Reading a nanobody interface with YgiN, swap by swap

The target is the quinol monooxygenase YgiN from Flavobacteriaceae, possibly one domain of it: MEKVIIAQISVQASKTEAFLKLAKTMVAQSNAEAGCLQYRLLNEVDKETEFLFHEKYVNAEAIEIHNASEHFLDFVKNITPLLAKEPIIEVF

The starting binder is this nanobody, numbered sequentially along the chain: QVQLQESGGGLVQAGGSLRLSCAASGRTFKLYVMGWFRQAPGKEREFVTAIKGRVGYTNYADSVKGRFTISRDNAKNTAYLQMNSLKPEDTAVYYCAGLLLRRKPPLRLRMYWGQGTQVTVSS

The two are predicted to dock like this:
């Protein structure tokens, strides 16, 4: 059964460029995963520091593969000092 | 709070083996992902391996595939790294990492690090 993840990301005002550089790589690498159907980064209108990842996976196992991937864990490591607050995650 | 403590580092000859342990303690005993990073002198901290808890899905950096094995005891919230056929280029400080997804809405993601343990592989 397909799974959807929504991740809300708030970035520090001076750090959005650094975040976007890392996030663009993350999007590309996540879309290359066999179990990832869609991995998109969106920016909230008129809120340049508010971002949303919209992710779709073939099943729960695909999410487990993604969560243990090198690119995901590197991304989390590298963006943590850029964030204004902890990411908010919703799973459907 | 989650605290991660590594053990098992040390000095070993090339071709030898070491086993690292990472024990998680604190209020939360069930980390979503556990893994290992390493940092050699003058280099950036790099991914080594990770294991997703209950199902046990594993991933390895290409440089360690076939030589290193990660395992996890979920009841003890402890991860193990078996390192075989060690090479001088494996010399580094090894850091345990844990990824927590807090289950209280809204769900929040947080990464924790251990203090590191030195692994030195001599020729």
């Amino acid at each position: 059964m397909e799974k959807v993840i929504i991740a809300q990301i708030s970035v520090q005002a001076s750090k959005t460029e650094a975040f976007l550089k890392l996030a663009k790589t993350m999007v590309a690498q996540s879309n290359a995963e066999a179990g990832c159907l869609q991995y998109r980064l969106l920016n909230e209108v008129d809120k340049e520091t508010e971002f949303l990842f919209h992710e779709k996976y073939v099943n729960a196992e695909a999410i487990e593969i993604h969560n243990a991937s090198e690119h995901f864990l590197d991304f989390v490591k590298n963006i943590t000092p850029l964030l204004a607050k902890e990411p908010i995650i919703e799973v459907f | 709070q989650v605290q991660l403590q590594e053990s098992g580092g040390g000095l070993v000859q090339a071709g030898g083996s070491l086993r690292l342990s990472c024990a998680a303690s604190g209020r939360t005993f069930k980390l979503y992902v556990m893994g290992w990073f390493r940092q050699a002198p003058g280099k950036e901290r790099e991914f080594v391996t990770a294991i997703k808890g209950r199902v046990g899905y594993t991933n390895y950096a290409d440089s360690v595939k076939g030589r290193f094995t990660i395992s996890r005891d979920n009841a003890k919230n402890t991860a193990y790294l078996q390192m075989n056929s060690l090479k001088p280029e494996d010399t580094a400080v090894y850091y345990c990492a844990g990824l927590l997804l807090r289950r209280k809405p809204p769900l929040r993601l947080r990464m924790y690090w251990g203090q590191g343990t030195q692994v030195t592989v001599s020729s």

All structures and outcomes here come from computer prediction, and none has been measured in an experiment.

In the binder's CDR3 loop, Pro106 rests on target Ile88 and Arg110 forms a salt bridge with target Glu86. What does Pro106Ile/Arg110Leu do?

Result: Predicted binding is weaker, and the starting design remains the running best. The variant has no reliable placement on the target, so its contacts cannot explain the loss.

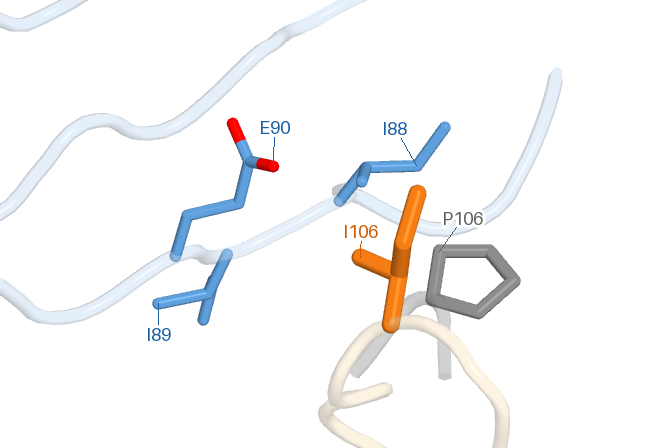
Pro106Ile near target Ile88, Ile89 and Glu90, with the old side chain gray, the new one orange and the target blue. Here and below, any dashes link polar atoms that lie close in one sampled model; the text counts only contacts that most of the models share.

Tyr57 in CDR2 lies against target Glu64 and Ile65, while Leu109 in CDR3 grazes target Phe72, Val76, Glu86, Pro87 and Ile89. How does Tyr57Asn/Leu109Lys fare?

Result: The pair is predicted to weaken binding. No dependable pose emerges, though a charge among mostly nonpolar neighbors could be costly.

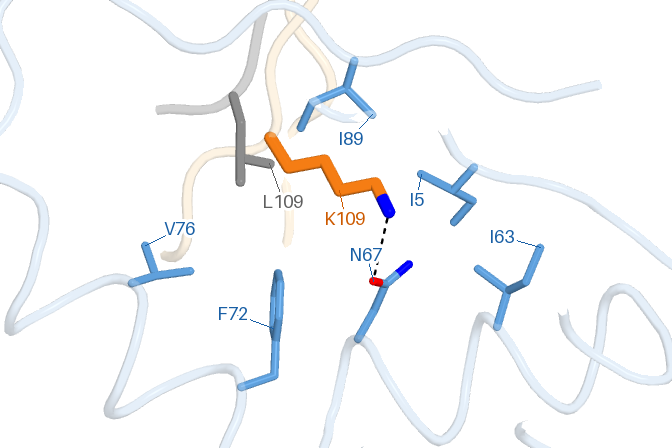
Leu109Lys with target Phe72, Val76 and Ile89.

Val33 in CDR1 touches target Asn67 and Leu73, and Pro106 sits on target Ile88. What follows from Val33Ile/Pro106Ile?

Result: These swaps are expected to hurt, and the pose is uncertain. Pro106Ile has now appeared in two setbacks, perhaps because proline's rigid ring shapes the loop.

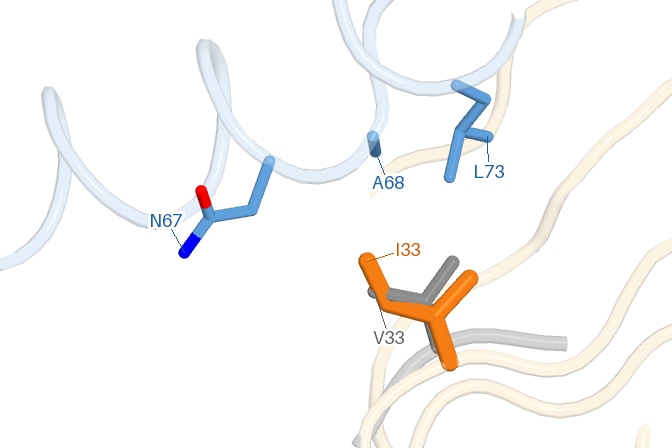
Val33Ile with target Asn67, Ala68 and Leu73.

In CDR3, Leu99 contacts target Phe72, and Met111 contacts target Val76 and Lys77. What about Leu99Tyr/Met111Asn?

Result: Predicted binding weakens, with no trustworthy pose. Polar asparagine may suit target Val76 poorly, but the two effects cannot be separated.

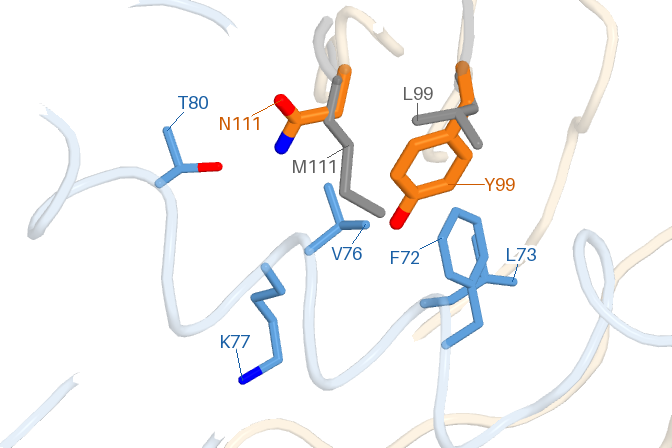
An overlay showing Leu99Tyr/Met111Asn with target Phe72, Leu73, Val76 and Lys77.

Tyr32 in CDR1 hydrogen-bonds to target Asn67, Tyr57 covers target Glu64 and Ile65, and Arg108 in CDR3 brushes target Glu86, Pro87 and Ile88. What does Tyr32Gly/Tyr57Val/Arg108Lys change?

Result: Predicted binding is about the same, so the running best stands. Gly32 has no steady contact, while Val57 and Lys108 keep their predecessors' partners. The Tyr32 hydrogen bond appears dispensable.

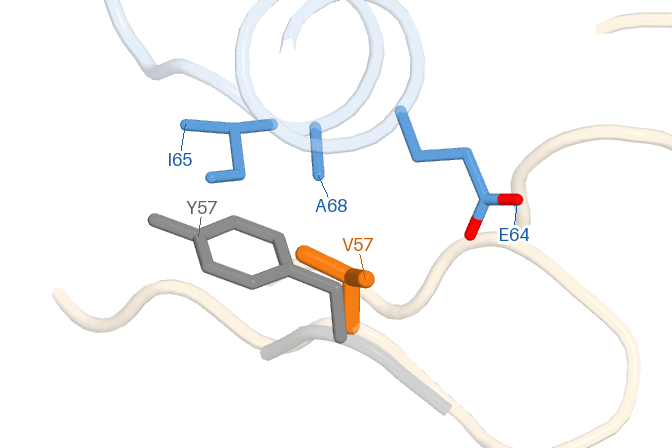
Tyr57Val with target Glu64, Ile65 and Ala68.

With Val33 on target Asn67 and Leu73, and Tyr57 on target Glu64 and Ile65, how does Val33Phe/Tyr57Ile do?

Result: It is predicted to weaken binding and cannot be placed reliably. Since the similar valine was tolerated at 57, crowding by Phe33 is the likelier cause.

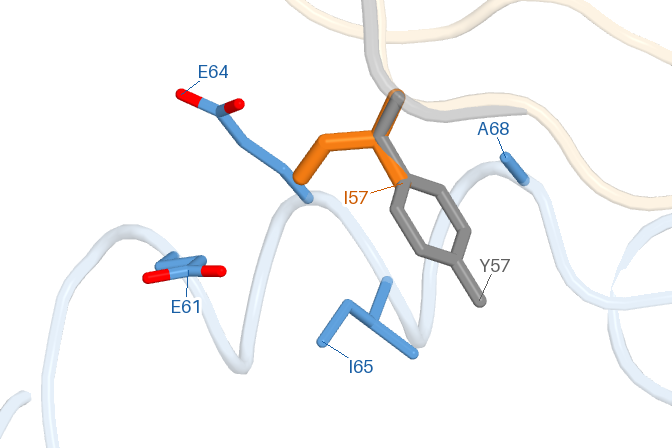
An overlay showing Tyr57Ile with target Glu61, Glu64, Ile65 and Ala68.

Leu107 in CDR3 leans on target Ile89 and shares a backbone hydrogen bond with it, and Met111 meets target Val76 and Lys77. What comes of Leu107Arg/Met111Leu?

Result: Predicted binding is far stronger, and this variant becomes the running best. Arg107 keeps the backbone bond without the packing, Leu111 keeps methionine's partners, and Leu99 adds target Leu73. Arginine may suit the nearby target Glu90, although no salt bridge appears, and the contacts do not explain so large a gain.

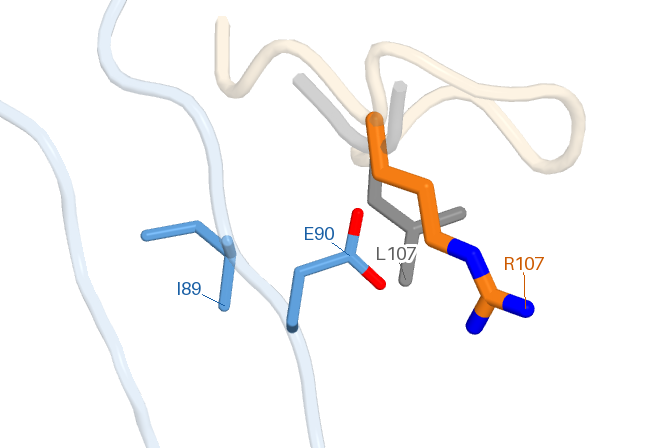
Leu107Arg with target Ile89 and Glu90.

Gly53 in CDR2 skims target Glu64, Leu99 touches target Phe72 and Leu73, and Pro106 touches target Ile88. What does Gly53Asn/Leu99Phe/Pro106Phe do?

Result: Predicted binding is far weaker. All three swaps add bulk, which might disturb the loops, but the pose is too uncertain to tell.

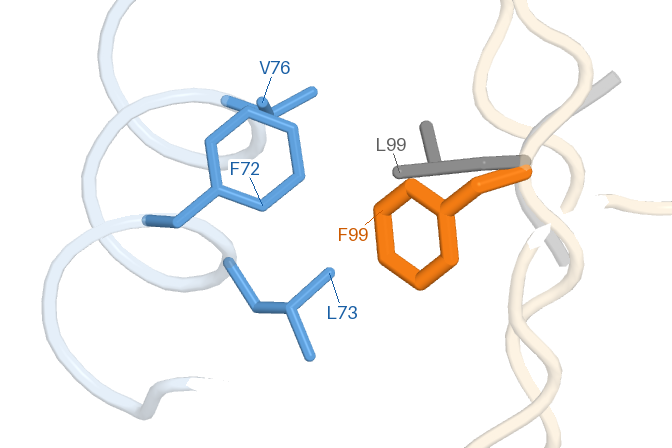
An overlay showing Leu99Phe with target Phe72, Leu73 and Val76.

Val55 in CDR2 has no lasting target contact, and Leu101 in CDR3 rests on target Ile89. How does Val55Gly/Leu101Phe compare?

Result: The pair is predicted to strengthen binding and is carried forward. Gly55 stays clear, while Phe101 reaches target Ile5, Ile63, Asn67 and Val91, plausibly filling a largely nonpolar hollow. Framework Arg45 gains a hydrogen bond to target Lys77, and Tyr32 leaves target Asn67.

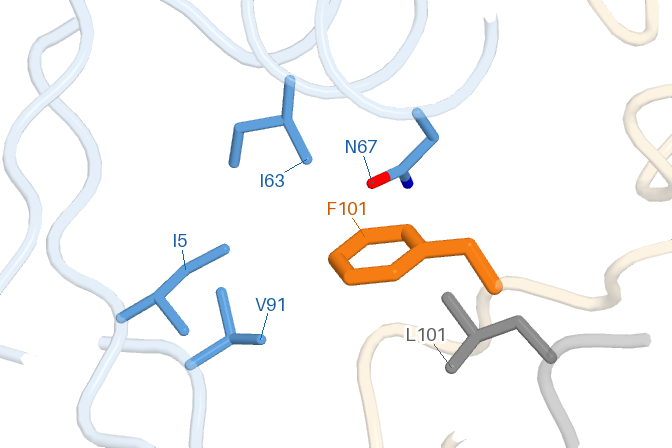
An overlay showing Leu101Phe with target Ile5, Ile63, Asn67 and Val91.

Leu31 in CDR1 makes no steady contact. Lys52 in CDR2 touches target Glu61 and forms a salt bridge with target Glu64, and Leu99 now meets target Phe72, Leu73 and Val76. What about Leu31Glu/Lys52Ser/Leu99Ile?

Result: Predicted binding is stronger, giving a new running best. Glu31 stays off the target, Ser52 hydrogen-bonds to target Glu64, and Ile99 keeps leucine's partners. Tyr57 gains target Glu61 and Glu64, perhaps because serine leaves it room, while the Arg45 bond lapses.

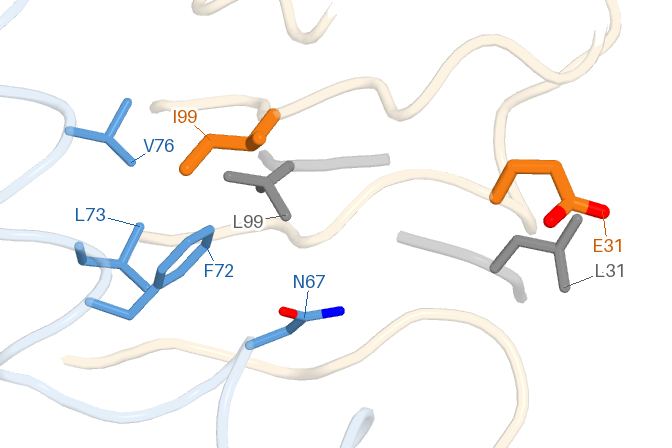
Leu99Ile and Leu31Glu, shown with target Asn67, Phe72, Leu73 and Val76.

In CDR2, Arg54 grazes target Glu64 and Gly56 has no steady partner. In CDR3, Arg102 also has none, and Arg110 pairs with target Glu86. What does Arg54Ser/Gly56Arg/Arg102Asp/Arg110Leu bring?

Result: The set is expected to help, and all four swaps are kept. Ser54 hydrogen-bonds to target Glu64, Leu110 leans on target Glu86 without a salt bridge, and Arg56 and Asp102 make no steady contact. Tyr57, Asn59 and Arg45 gain hydrogen bonds to target Glu61, Ala68 and Lys77, respectively. This network may outweigh the lost charge pair, though no single swap can be credited.

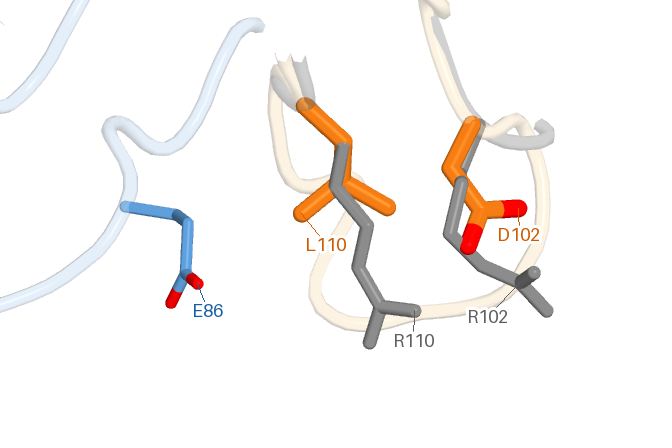
Arg110Leu and Arg102Asp, shown with target Glu86.

Asn59 in CDR2 bonds to the backbone of target Ala68, and Ile99 sits on target Phe72, Leu73 and Val76. How does Asn59Val/Ile99Tyr fare?

Result: Predicted binding hardly changes, and neither swap is kept. Val59 loses the hydrogen bond, while Tyr99 gives up target Phe72 but bonds to the backbone of target Leu73. Gains and losses may cancel, and tyrosine can evidently fit at 99.

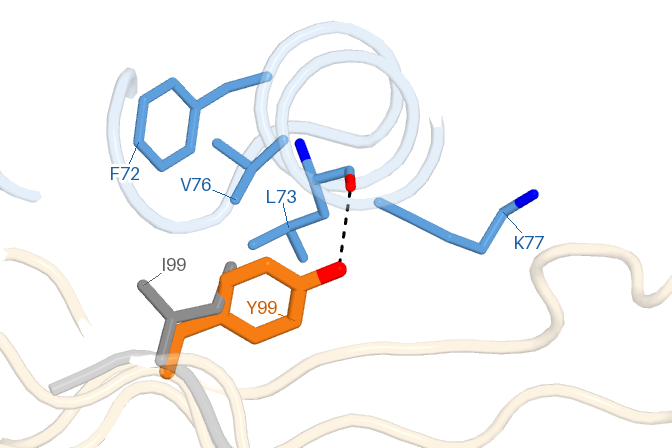
Ile99Tyr with target Phe72, Leu73, Val76 and Lys77.

Ser54 hydrogen-bonds to target Glu64. Leu109 now nestles against target Val76, Pro87 and Ile89, with a backbone bond to Pro87. What follows from Ser54Pro/Leu109Tyr?

Result: These swaps are expected to hurt. Pro54, lacking both a hydroxyl and a backbone NH, merely touches target Glu64. Tyr109 keeps its packing partners but loses the backbone bond, and Arg108 trades its bond to the backbone of target Glu86 for a salt bridge. The missing hydrogen bonds probably account for the decline.

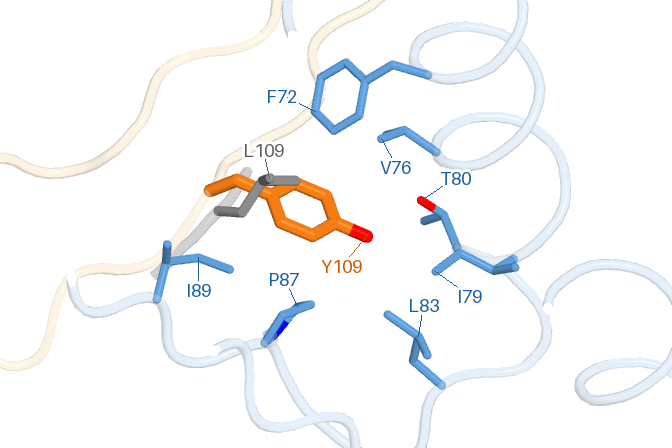
Leu109Tyr with target Val76, Pro87 and Ile89.

Ile51 in CDR2 brushes target Ala68, Ser52 bonds to target Glu64, and Phe101 now lies on target Asn67 and Phe72. What does Ile51Leu/Ser52Arg/Phe101Leu do?

Result: Predicted binding is far weaker. Arg52 forms a salt bridge with target Glu64, but Leu51 loses contact and Leu101 falls back to target Ile89. Ser54 and Asn59 each lose a hydrogen bond, and Ile99 leaves target Phe72. Similar losses could arise from several swaps, but giving up the Phe101 ring is a plausible cost.

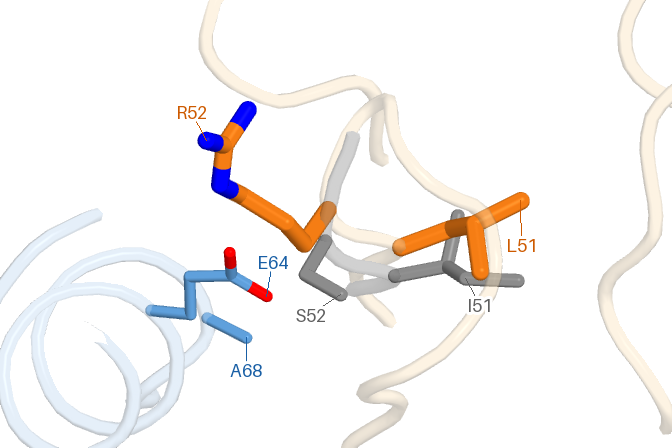
Ser52Arg and Ile51Leu with target Glu64 and Ala68.

Val33 touches target Asn67, and Ser52 bonds to target Glu64. What about Val33Ile/Ser52Val?

Result: Predicted binding is essentially unchanged, and the running best stays. Ile33 keeps its partner, and Val52 spreads over target Glu64, Asn67 and Ala68. That packing may offset hydrogen bonds lost at 52, 54 and 59. Those last two bonds and the Ile99 contact with target Phe72 also vanished in the previous variant, so they alone seem not to explain its large drop.

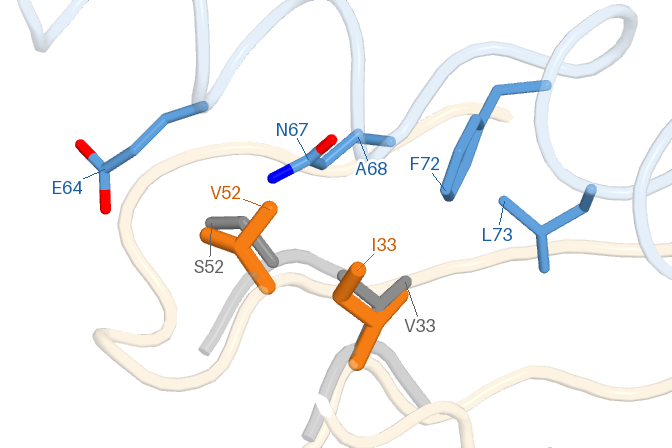
Ser52Val and Val33Ile with target Glu64, Asn67 and Ala68.

Gly55 has no steady partner, and Pro106 rests on target Ile88. How does Gly55Asp/Pro106Phe compare?

Result: It is predicted to weaken binding. Asp55 makes no contact, Phe106 only grazes target Ile88, and Arg108 loses its bond to the backbone of target Glu86. Removing proline may again have altered the loop.

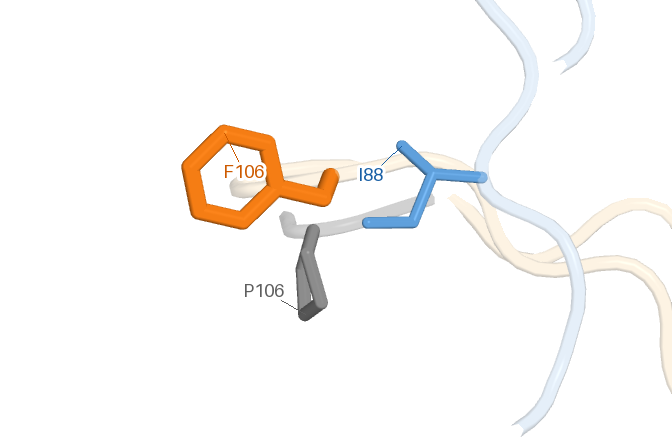
Pro106Phe with target Ile88.

Val33 touches target Asn67, Asn59 and Arg107 bond to the backbone of target Ala68 and Ile89, and Leu111 covers target Val76 and Thr80. What comes of Val33Trp/Asn59Phe/Arg107Trp/Leu111Met?

Result: Predicted binding is far weaker, with no credible pose. Three new aromatic side chains may crowd the interface, and both swaps from the earlier large gain are lost.

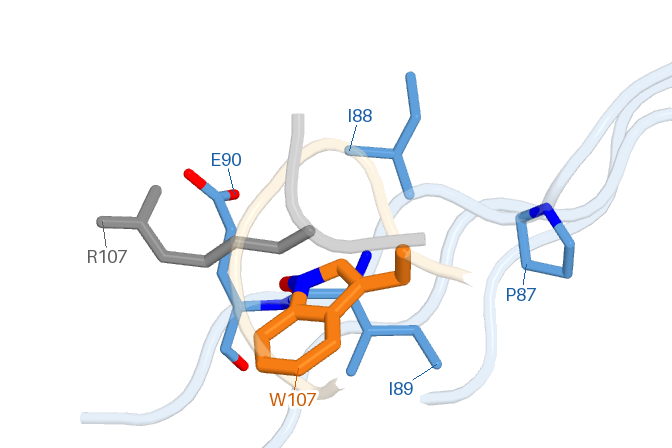
Arg107Trp with target Pro87, Ile88, Ile89 and Glu90.

Leu109 contacts target Val76, Pro87 and Ile89, and Leu110 leans on target Glu86. What does Leu109Tyr/Leu110Arg do?

Result: The pair is expected to hurt. Arg110 restores the salt bridge to target Glu86, but Tyr109 keeps only target Ile89, and the backbone bonds to target Pro87 and Glu86 disappear. Both Tyr109 variants lose these bonds, suggesting that the ring displaces the loop.

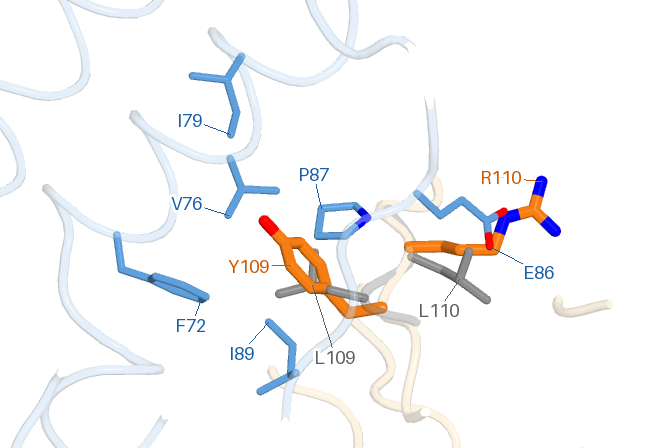
Leu109Tyr/Leu110Arg with target Val76, Glu86, Pro87 and Ile89.

The best design overall combines Leu107Arg/Met111Leu, Val55Gly/Leu101Phe, Leu31Glu/Lys52Ser/Leu99Ile and Arg54Ser/Gly56Arg/Arg102Asp/Arg110Leu. It has a confidently modelled interface and is predicted to bind far more strongly than the start: QVQLQESGGGLVQAGGSLRLSCAASGRTFKEYVMGWFRQAPGKEREFVTAISGSGRYTNYADSVKGRFTISRDNAKNTAYLQMNSLKPEDTAVYYCAGILFDRKPPRRLLLYWGQGTQVTVSS

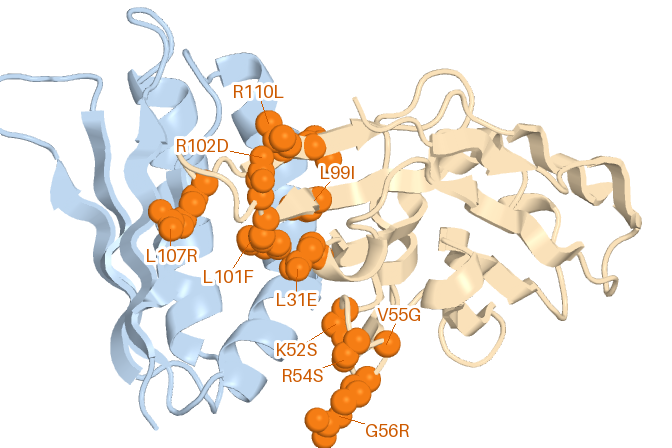
The final complex, with the target pale blue, the binder pale orange and side chains that differ from the start as orange spheres.

What does this target want from a binder? The predictions favor nonpolar cover for target Phe72, Leu73 and Val76, supplied by binder Ile99, Phe101, Leu109 and Leu111, with framework Phe37, Phe47 and Trp113 along the same helix. They favor a CDR3 that hydrogen-bonds to the backbone of target Glu86, Pro87 and Ile89, with proline at 106, arginine at 107 and leucine at 109. Near target Glu61 and Glu64, they favor small residues at binder 52 and 54 and hydroxyl groups such as those of Ser54 and Tyr57, although valine is tolerated at 52 and 57.

Because swaps always came in groups, the cautions are inferences too. The predictions argue against aromatic bulk at binder 33, lysine or tyrosine at 109, replacing Pro106 or Phe101, and pursuing salt bridges at the expense of close packing and backbone hydrogen bonds.